User: The target is host attachment protein from Comamonadaceae.

Target sequence: MDKPIWVVVANSSMARVLEFNPDKPERWTEKECLTHPQSRQQGVGAGHEPGGHSIAGRSGLAPRTDPREHERHEFARQVAHTVKALVSAGQIGSLVVFATNPFLGQLLGQLEDATTKRVSASHPLDLTGLPLPDLARRLHAEFGL

Starting binder: MYFYRVSLNDDGTYRLRIRDADGRLVLIADIDDEKLEAWRAIMLQREYFSDEELAERVIALVRSA

The predicted pose of the binder on its target:
Amino acid sequence: MDKPIWVVVANSSMARVLEFNPDKPERWTEKECLTHPQSRQQGVGAGHEPGGHSIAGRSGLAPRTDPREHERHEFARQVAHTVKALVSAGQIGSLVVFATNPFLGQLLGQLEDATTKRVSASHPLDLTGLPLPDLARRLHAEFGL
Amino acid sequence: MYFYRVSLNDDGTYRLRIRDADGRLVLIADIDDEKLEAWRAIMLQREYFSDEELAERVIALVRSA
């Protein structure tokens, strides 16, 4: 049973999940595309109240929690969950991951052992902005995919 | 705040879902490859739009001829 090659291209805001399909002109099928919503304003992650302020949230000492980092970690978890579901369904034979650091490390760190064993390569590149024909061309020419 | 997800349908079209912060479905539509690429281009520029402006642009894209 031959399982197809899959590619994930991602950054902290978008993840595209592609399956190799040699019968298509571009040779790749985009199966999923997820985006992380980007809130313009999100005070501190602790209880910001309209009409009243907690002064404790403005401490001059180093805060231990960054709400934006928590959101990025949550997105990495979401992407890893999507990939895990595909592996569990028996659809992924090998996986190549393209993502910017630190998100690449965060995403790979979220993967279970079974999924990690499927990752044949990872590259610290953001390819999310390429239209599918350009992405397919670059995957083939530069990475042999 | 809106959440966007696109998944491939069995017939080769793509299903775009937009949900609000309460999880309520705001829009569900099937789009073709061309609109998928246009949607992605809009989403890559999302930092230039408020949440509502972004949703309006996506809805207009979905409904365009």

Advisor: All structures and outcomes here are model predictions, untested by experiment.

User: The first trial makes R5->N in the binder's first strand and R40->G in its first helix. The starting design has no reliable pose, so their contacts are unknown. Would you expect a looser hold on the target?

Advisor: Yes, the predicted hold loosens. The variant has no dependable pose either, so contacts cannot explain why. The starting binder remains the working design.

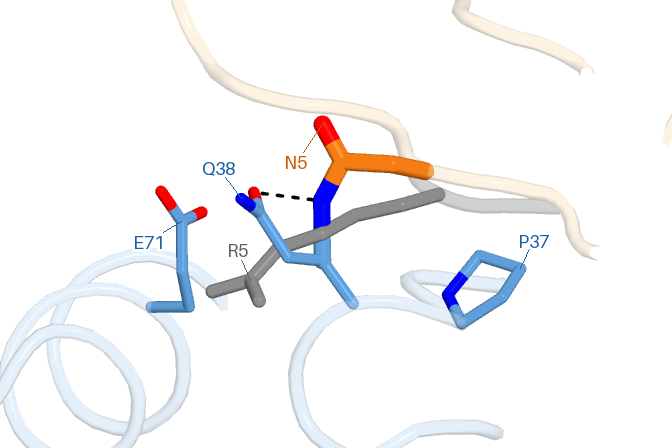
R5->N near target P37, Q38 and E71, with the old binder laid onto the new pose, the old side chain gray, the new one orange and target residues blue. In every panel, a dashed line is a polar contact in that particular model; the discussion ignores those that don't recur across predictions.

User: How would you classify S7->T with L8->R, both in the first strand and without known contacts: enhancing, neutral or detrimental?

Advisor: Roughly neutral for predicted affinity. The binder's placement stays uncertain, and neither edit is kept.

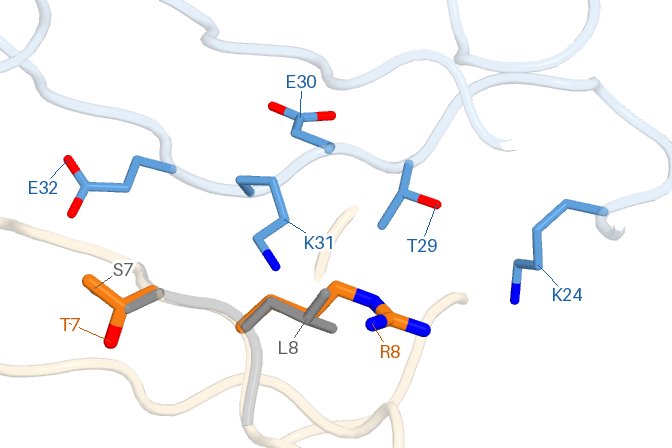
S7->T and L8->R near target T29, E30, K31 and E32.

User: Does V6->L, in the same unplaced strand, leave less affinity than the working design has?

Advisor: No, it is predicted to have more. A pose emerges, with L6 hydrogen bonding to target C33, backbone to backbone. Since that bond needs no particular side chain, removing valine's branch near the backbone may simply help the strands pair. The edit is kept.

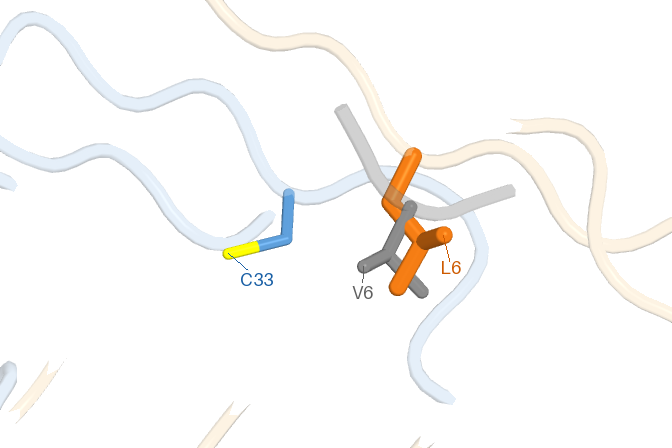
V6->L beside target C33.

User: Binder R5 now forms a salt bridge with target E32, and L6 bonds to C33. Would R5->L with L6->V loosen the hold?

Advisor: Yes, the modelled hold loosens greatly, and no reliable pose remains. Leucine cannot form the salt bridge, and valine undoes the previous gain, so both may contribute. Both are discarded.

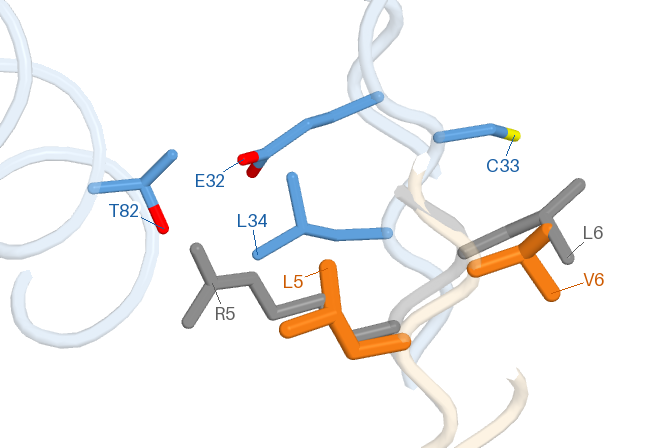
R5->L and L6->V near target E32, C33, L34 and T82.

User: W39, in the binder's first helix, rests against target C33. How would you classify W39->F?

Advisor: About neutral in the prediction. The smaller ring makes no consistent target contact, suggesting that tryptophan's packing contributes little here. The working design keeps W39.

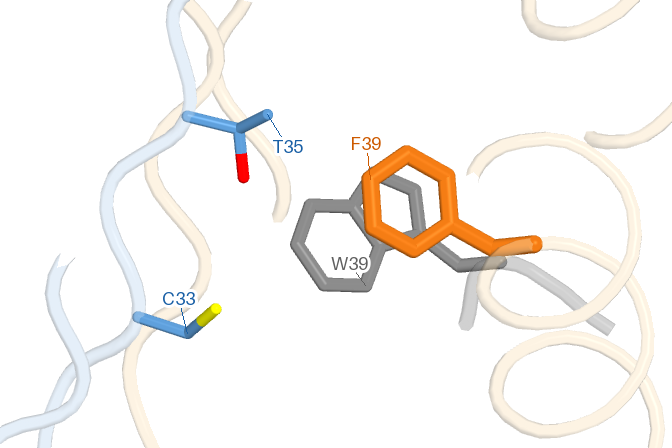
W39->F near target C33 and T35.

User: Binder S7 hydrogen bonds to target E32. Does the S7->N variant retain less affinity?

Advisor: Yes, it is predicted to retain less, and its pose becomes uncertain. Asparagine can also hydrogen bond, but its longer amide may not fit where a compact hydroxyl does. S7 stays.

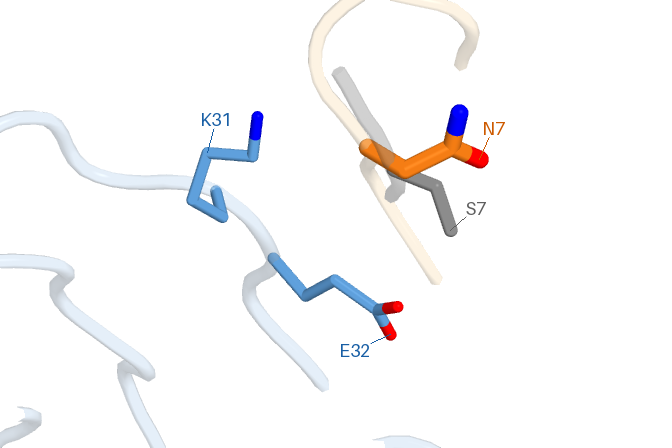
S7->N near target K31 and E32.

User: M43, in the binder's first helix, packs against target T35. Would you expect M43->V to weaken the hold?

Advisor: No, the predicted hold is about unchanged. Valine only grazes target P37, so methionine's packing seems dispensable. The edit is not adopted.

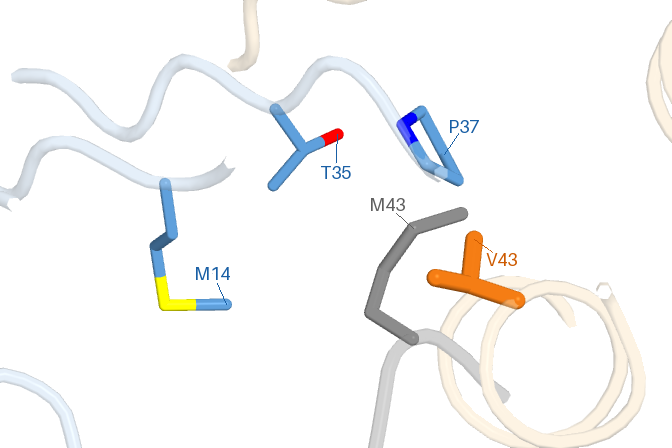
M43->V near target M14, T35 and P37.

User: The binder's terminal M1 lies against target H36 and E71, and M43 against T35. Is M1->G with M43->Q enhancing, neutral or detrimental?

Advisor: Strongly enhancing for predicted affinity. G1 just brushes target H36 and Q38, while Q43 keeps the packing on T35 and adds a hydrogen bond to it. Elsewhere, binder R46 and E47 gain packing on target M14 and R40 respectively, and binder F3 loses contact with target F75. An amide plausibly suits threonine's hydroxyl better than methionine or valine does, but the edits' contributions cannot be separated. Both enter the working design.

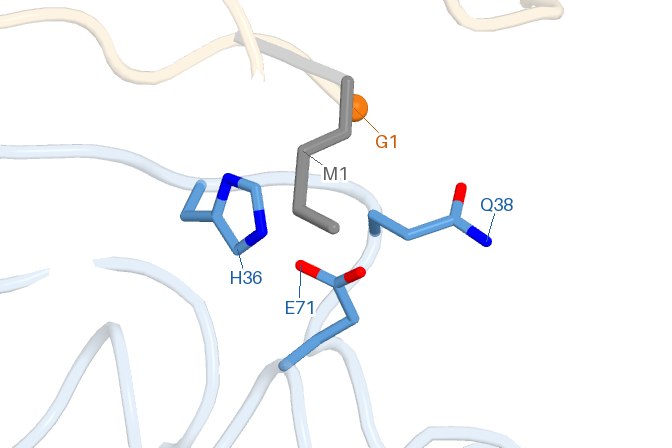
M1->G near target H36, Q38 and E71.

User: Binder R5 pairs with target E32. Binder R46, in the first helix, hydrogen bonds to target N11 and S13 and packs against S13, M14 and P37. Does R5->P with R46->M leave less affinity?

Advisor: Yes, far less is predicted, with no trustworthy pose. Proline removes a charge and tends to disrupt strands, while methionine cannot replace arginine's hydrogen bonds. Either could be responsible, and neither is kept.

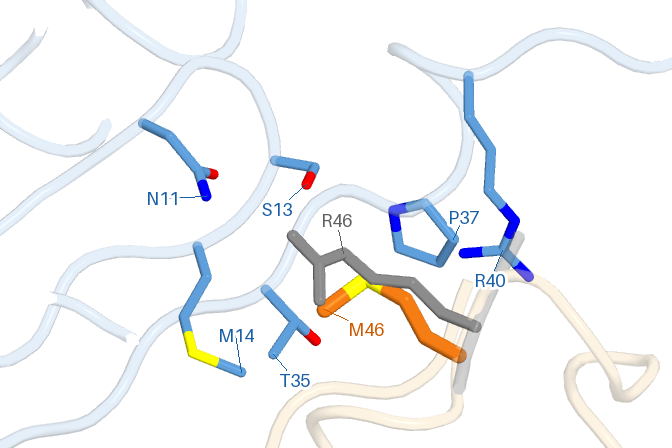
R46->M near target N11, S13, M14 and P37.

User: F3, in the binder's first strand, contacts target H36, E74 and Q78, and W39 contacts C33. Would F3->W with W39->F loosen the hold?

Advisor: No, the computed hold tightens. W3 keeps those partners and adds target F75, while F39 settles against T35. Binder L6 gains packing on target C33, binder Y14 bonds to the backbone of target E30, and target M14 now meets binder R40 instead of R46. The larger ring may help, as may these shifts. W39->F alone is neutral in an earlier design, but that does not isolate either edit here. Both are kept.

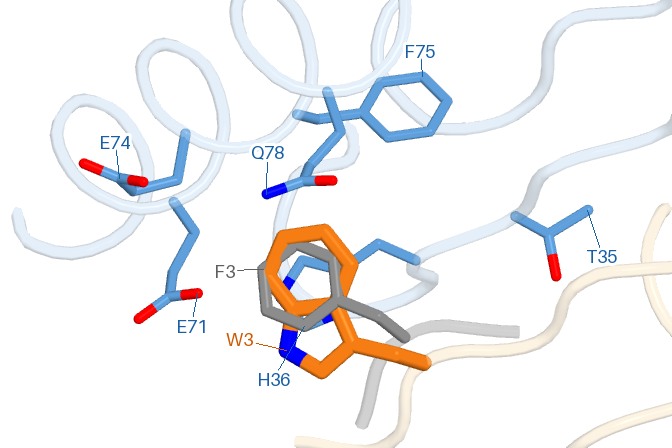
F3->W near target H36, E74, F75 and Q78.

User: Binder L8 packs against target K31 and pairs with its backbone, while L44, in the first helix, rests on target G129. How would you classify L8->Q with L44->T?

Advisor: Detrimental to predicted affinity. Q8 preserves both contacts and adds a hydrogen bond to K31, but T44 has no lasting contact. Losing leucine's nonpolar reach toward the target loop may outweigh the new bond, though neither edit is tried alone. Both leucines stay.

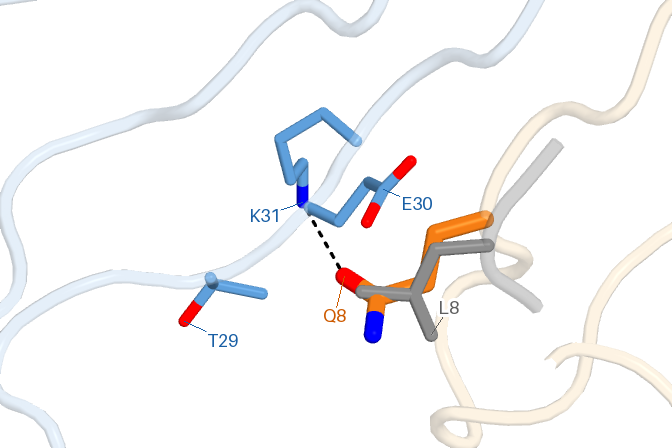
L8->Q near target T29, E30 and K31.

User: Binder L6 has both a backbone bond and packing with target C33. Does the L6->A variant retain less affinity?

Advisor: No, it is predicted to hold more. A6 keeps only the backbone bond. Binder Y14 gains packing on target E30, while binder R40 loses a salt bridge to that residue. With alanine ahead of leucine and leucine ahead of valine, this position may prefer little crowding near the paired backbones. A6 joins the working design.

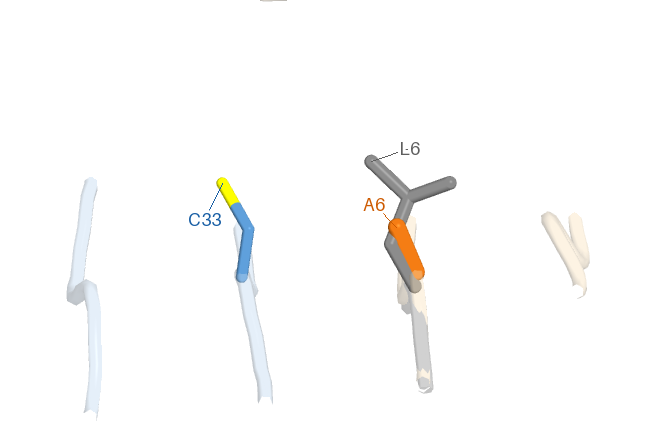
L6->A beside target C33.

User: Binder W3 lies against target H36, E74, F75 and Q78. Would you expect W3->S to loosen the hold?

Advisor: No, the modelled hold is much the same, although serine only skims target T35 and H36. The contacts do not explain this, and it cautions against crediting the earlier gain to tryptophan. W3 stays.

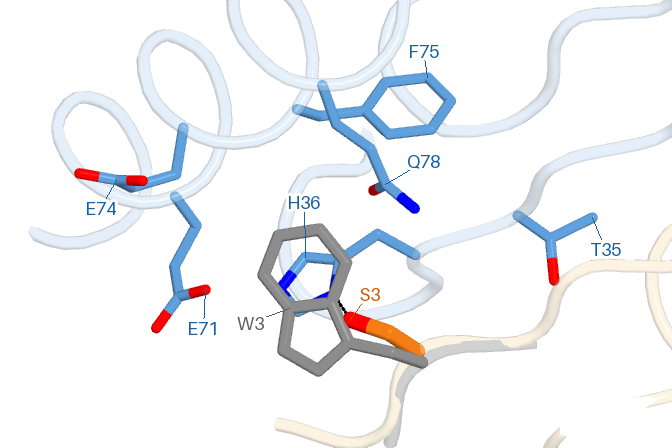
W3->S near target H36, E74, F75 and Q78.

User: E47, in the binder's first helix, lightly touches target R40. Is E47->R enhancing, neutral or detrimental?

Advisor: About neutral, as computed. The new arginine puts a positive charge near that of target R40, but flexible side chains and water may soften the repulsion. The edit is not kept.

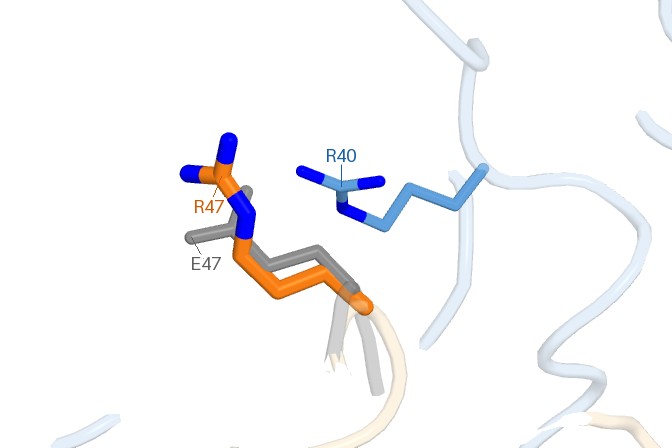
E47->R beside target R40.

User: Binder Y4 pairs with the backbone of target T35 and packs against T35 and P37. Binder R5 bridges to target E32 and lies against L34. Does Y4->V with R5->G leave less affinity?

Advisor: Yes, predicted affinity falls sharply. V4 keeps backbone bonding to T35 but loses the ring's packing, and G5 merely grazes target C33 and L34. Binder R40 regains its bridge to target E30 and binder D51 meets Q38, while binder G1 loses its bond to Q38 and R46 its packing on P37. Backbone pairing seems insufficient without side chain support, though the loss cannot be assigned to one edit. Both are dropped.

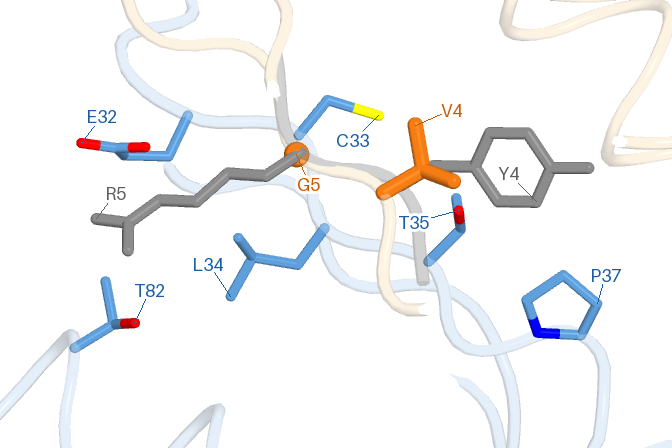
Y4->V and R5->G near target E32, L34, T35 and P37.

User: Y14, in the binder's second strand, packs against target E30 and hydrogen bonds to its backbone. Would Y14->E loosen the hold?

Advisor: Yes, the predicted hold is far looser, and the binder cannot be placed reliably. Glutamate lacks the ring and hydroxyl, and target E30 probably repels its negative charge. Y14 stays.

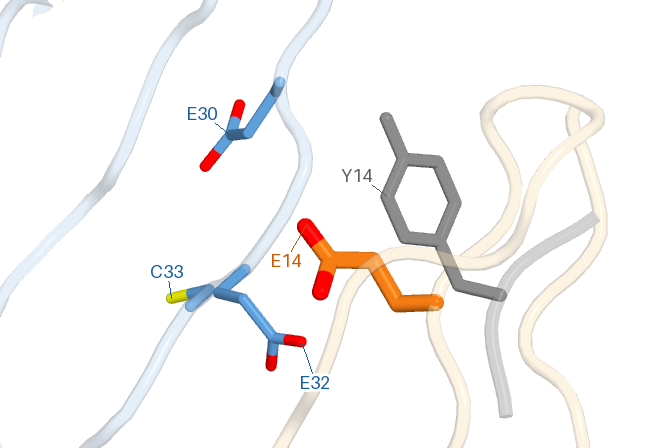
Y14->E near target E30, E32 and C33, with the variant laid onto the earlier design's pose.

User: How would you classify E47->A, given binder E47's glancing contact with target R40?

Advisor: Essentially neutral for predicted affinity. Alanine also just brushes target R40. Negative, positive and small nonpolar residues fare alike, suggesting that this position contributes little. E47 stays.

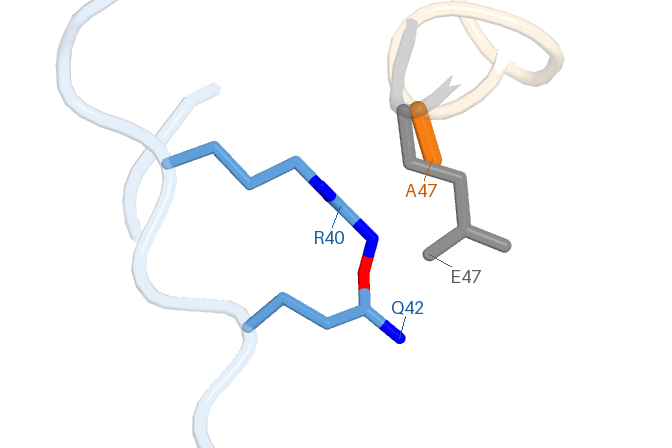
E47->A near target R40 and Q42.

User: Which design is best overall, and what does this target want from a binder?

Advisor: The best carries M1->G, F3->W, V6->A, W39->F and M43->Q. It has a confidently modelled interface and is predicted to bind far better than the start.

Final binder: GYWYRASLNDDGTYRLRIRDADGRLVLIADIDDEKLEAFRAIQLQREYFSDEELAERVIALVRSA

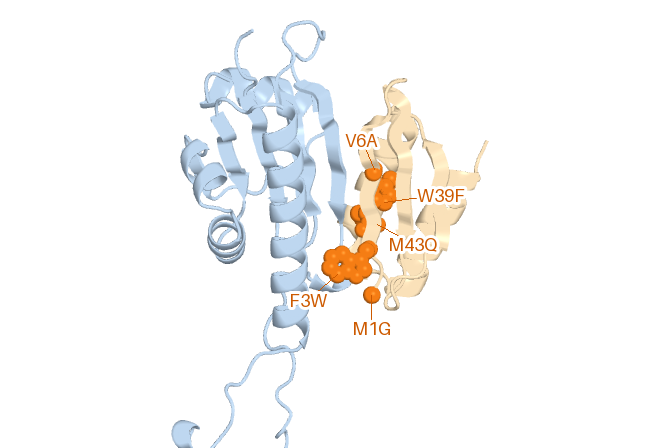
The final complex, with the target pale blue, the binder pale orange and side chains that differ from the start as orange spheres.

The predictions favor a binder strand whose positions 4, 6 and 8 pair with the backbones of target T35, C33 and K31. They prefer a small residue at 6 and serine over asparagine at 7, beside target E32, with tyrosine at 14 against target E30.

Combined edits give less direct support for an aromatic ring at 4 against target P37, arginine at 5 opposite E32, glutamine at 43 bonding to T35, leucine at 44 against M14 and G129, and arginine at 46 bonding to S13. Binder positions 3, 39 and 47 tolerate the substitutions tried.

The predictions argue against valine at 6, asparagine at 7 and glutamate at 14. They also discourage replacing binder R5: every variant lacking it fares worse, although each carries a second edit.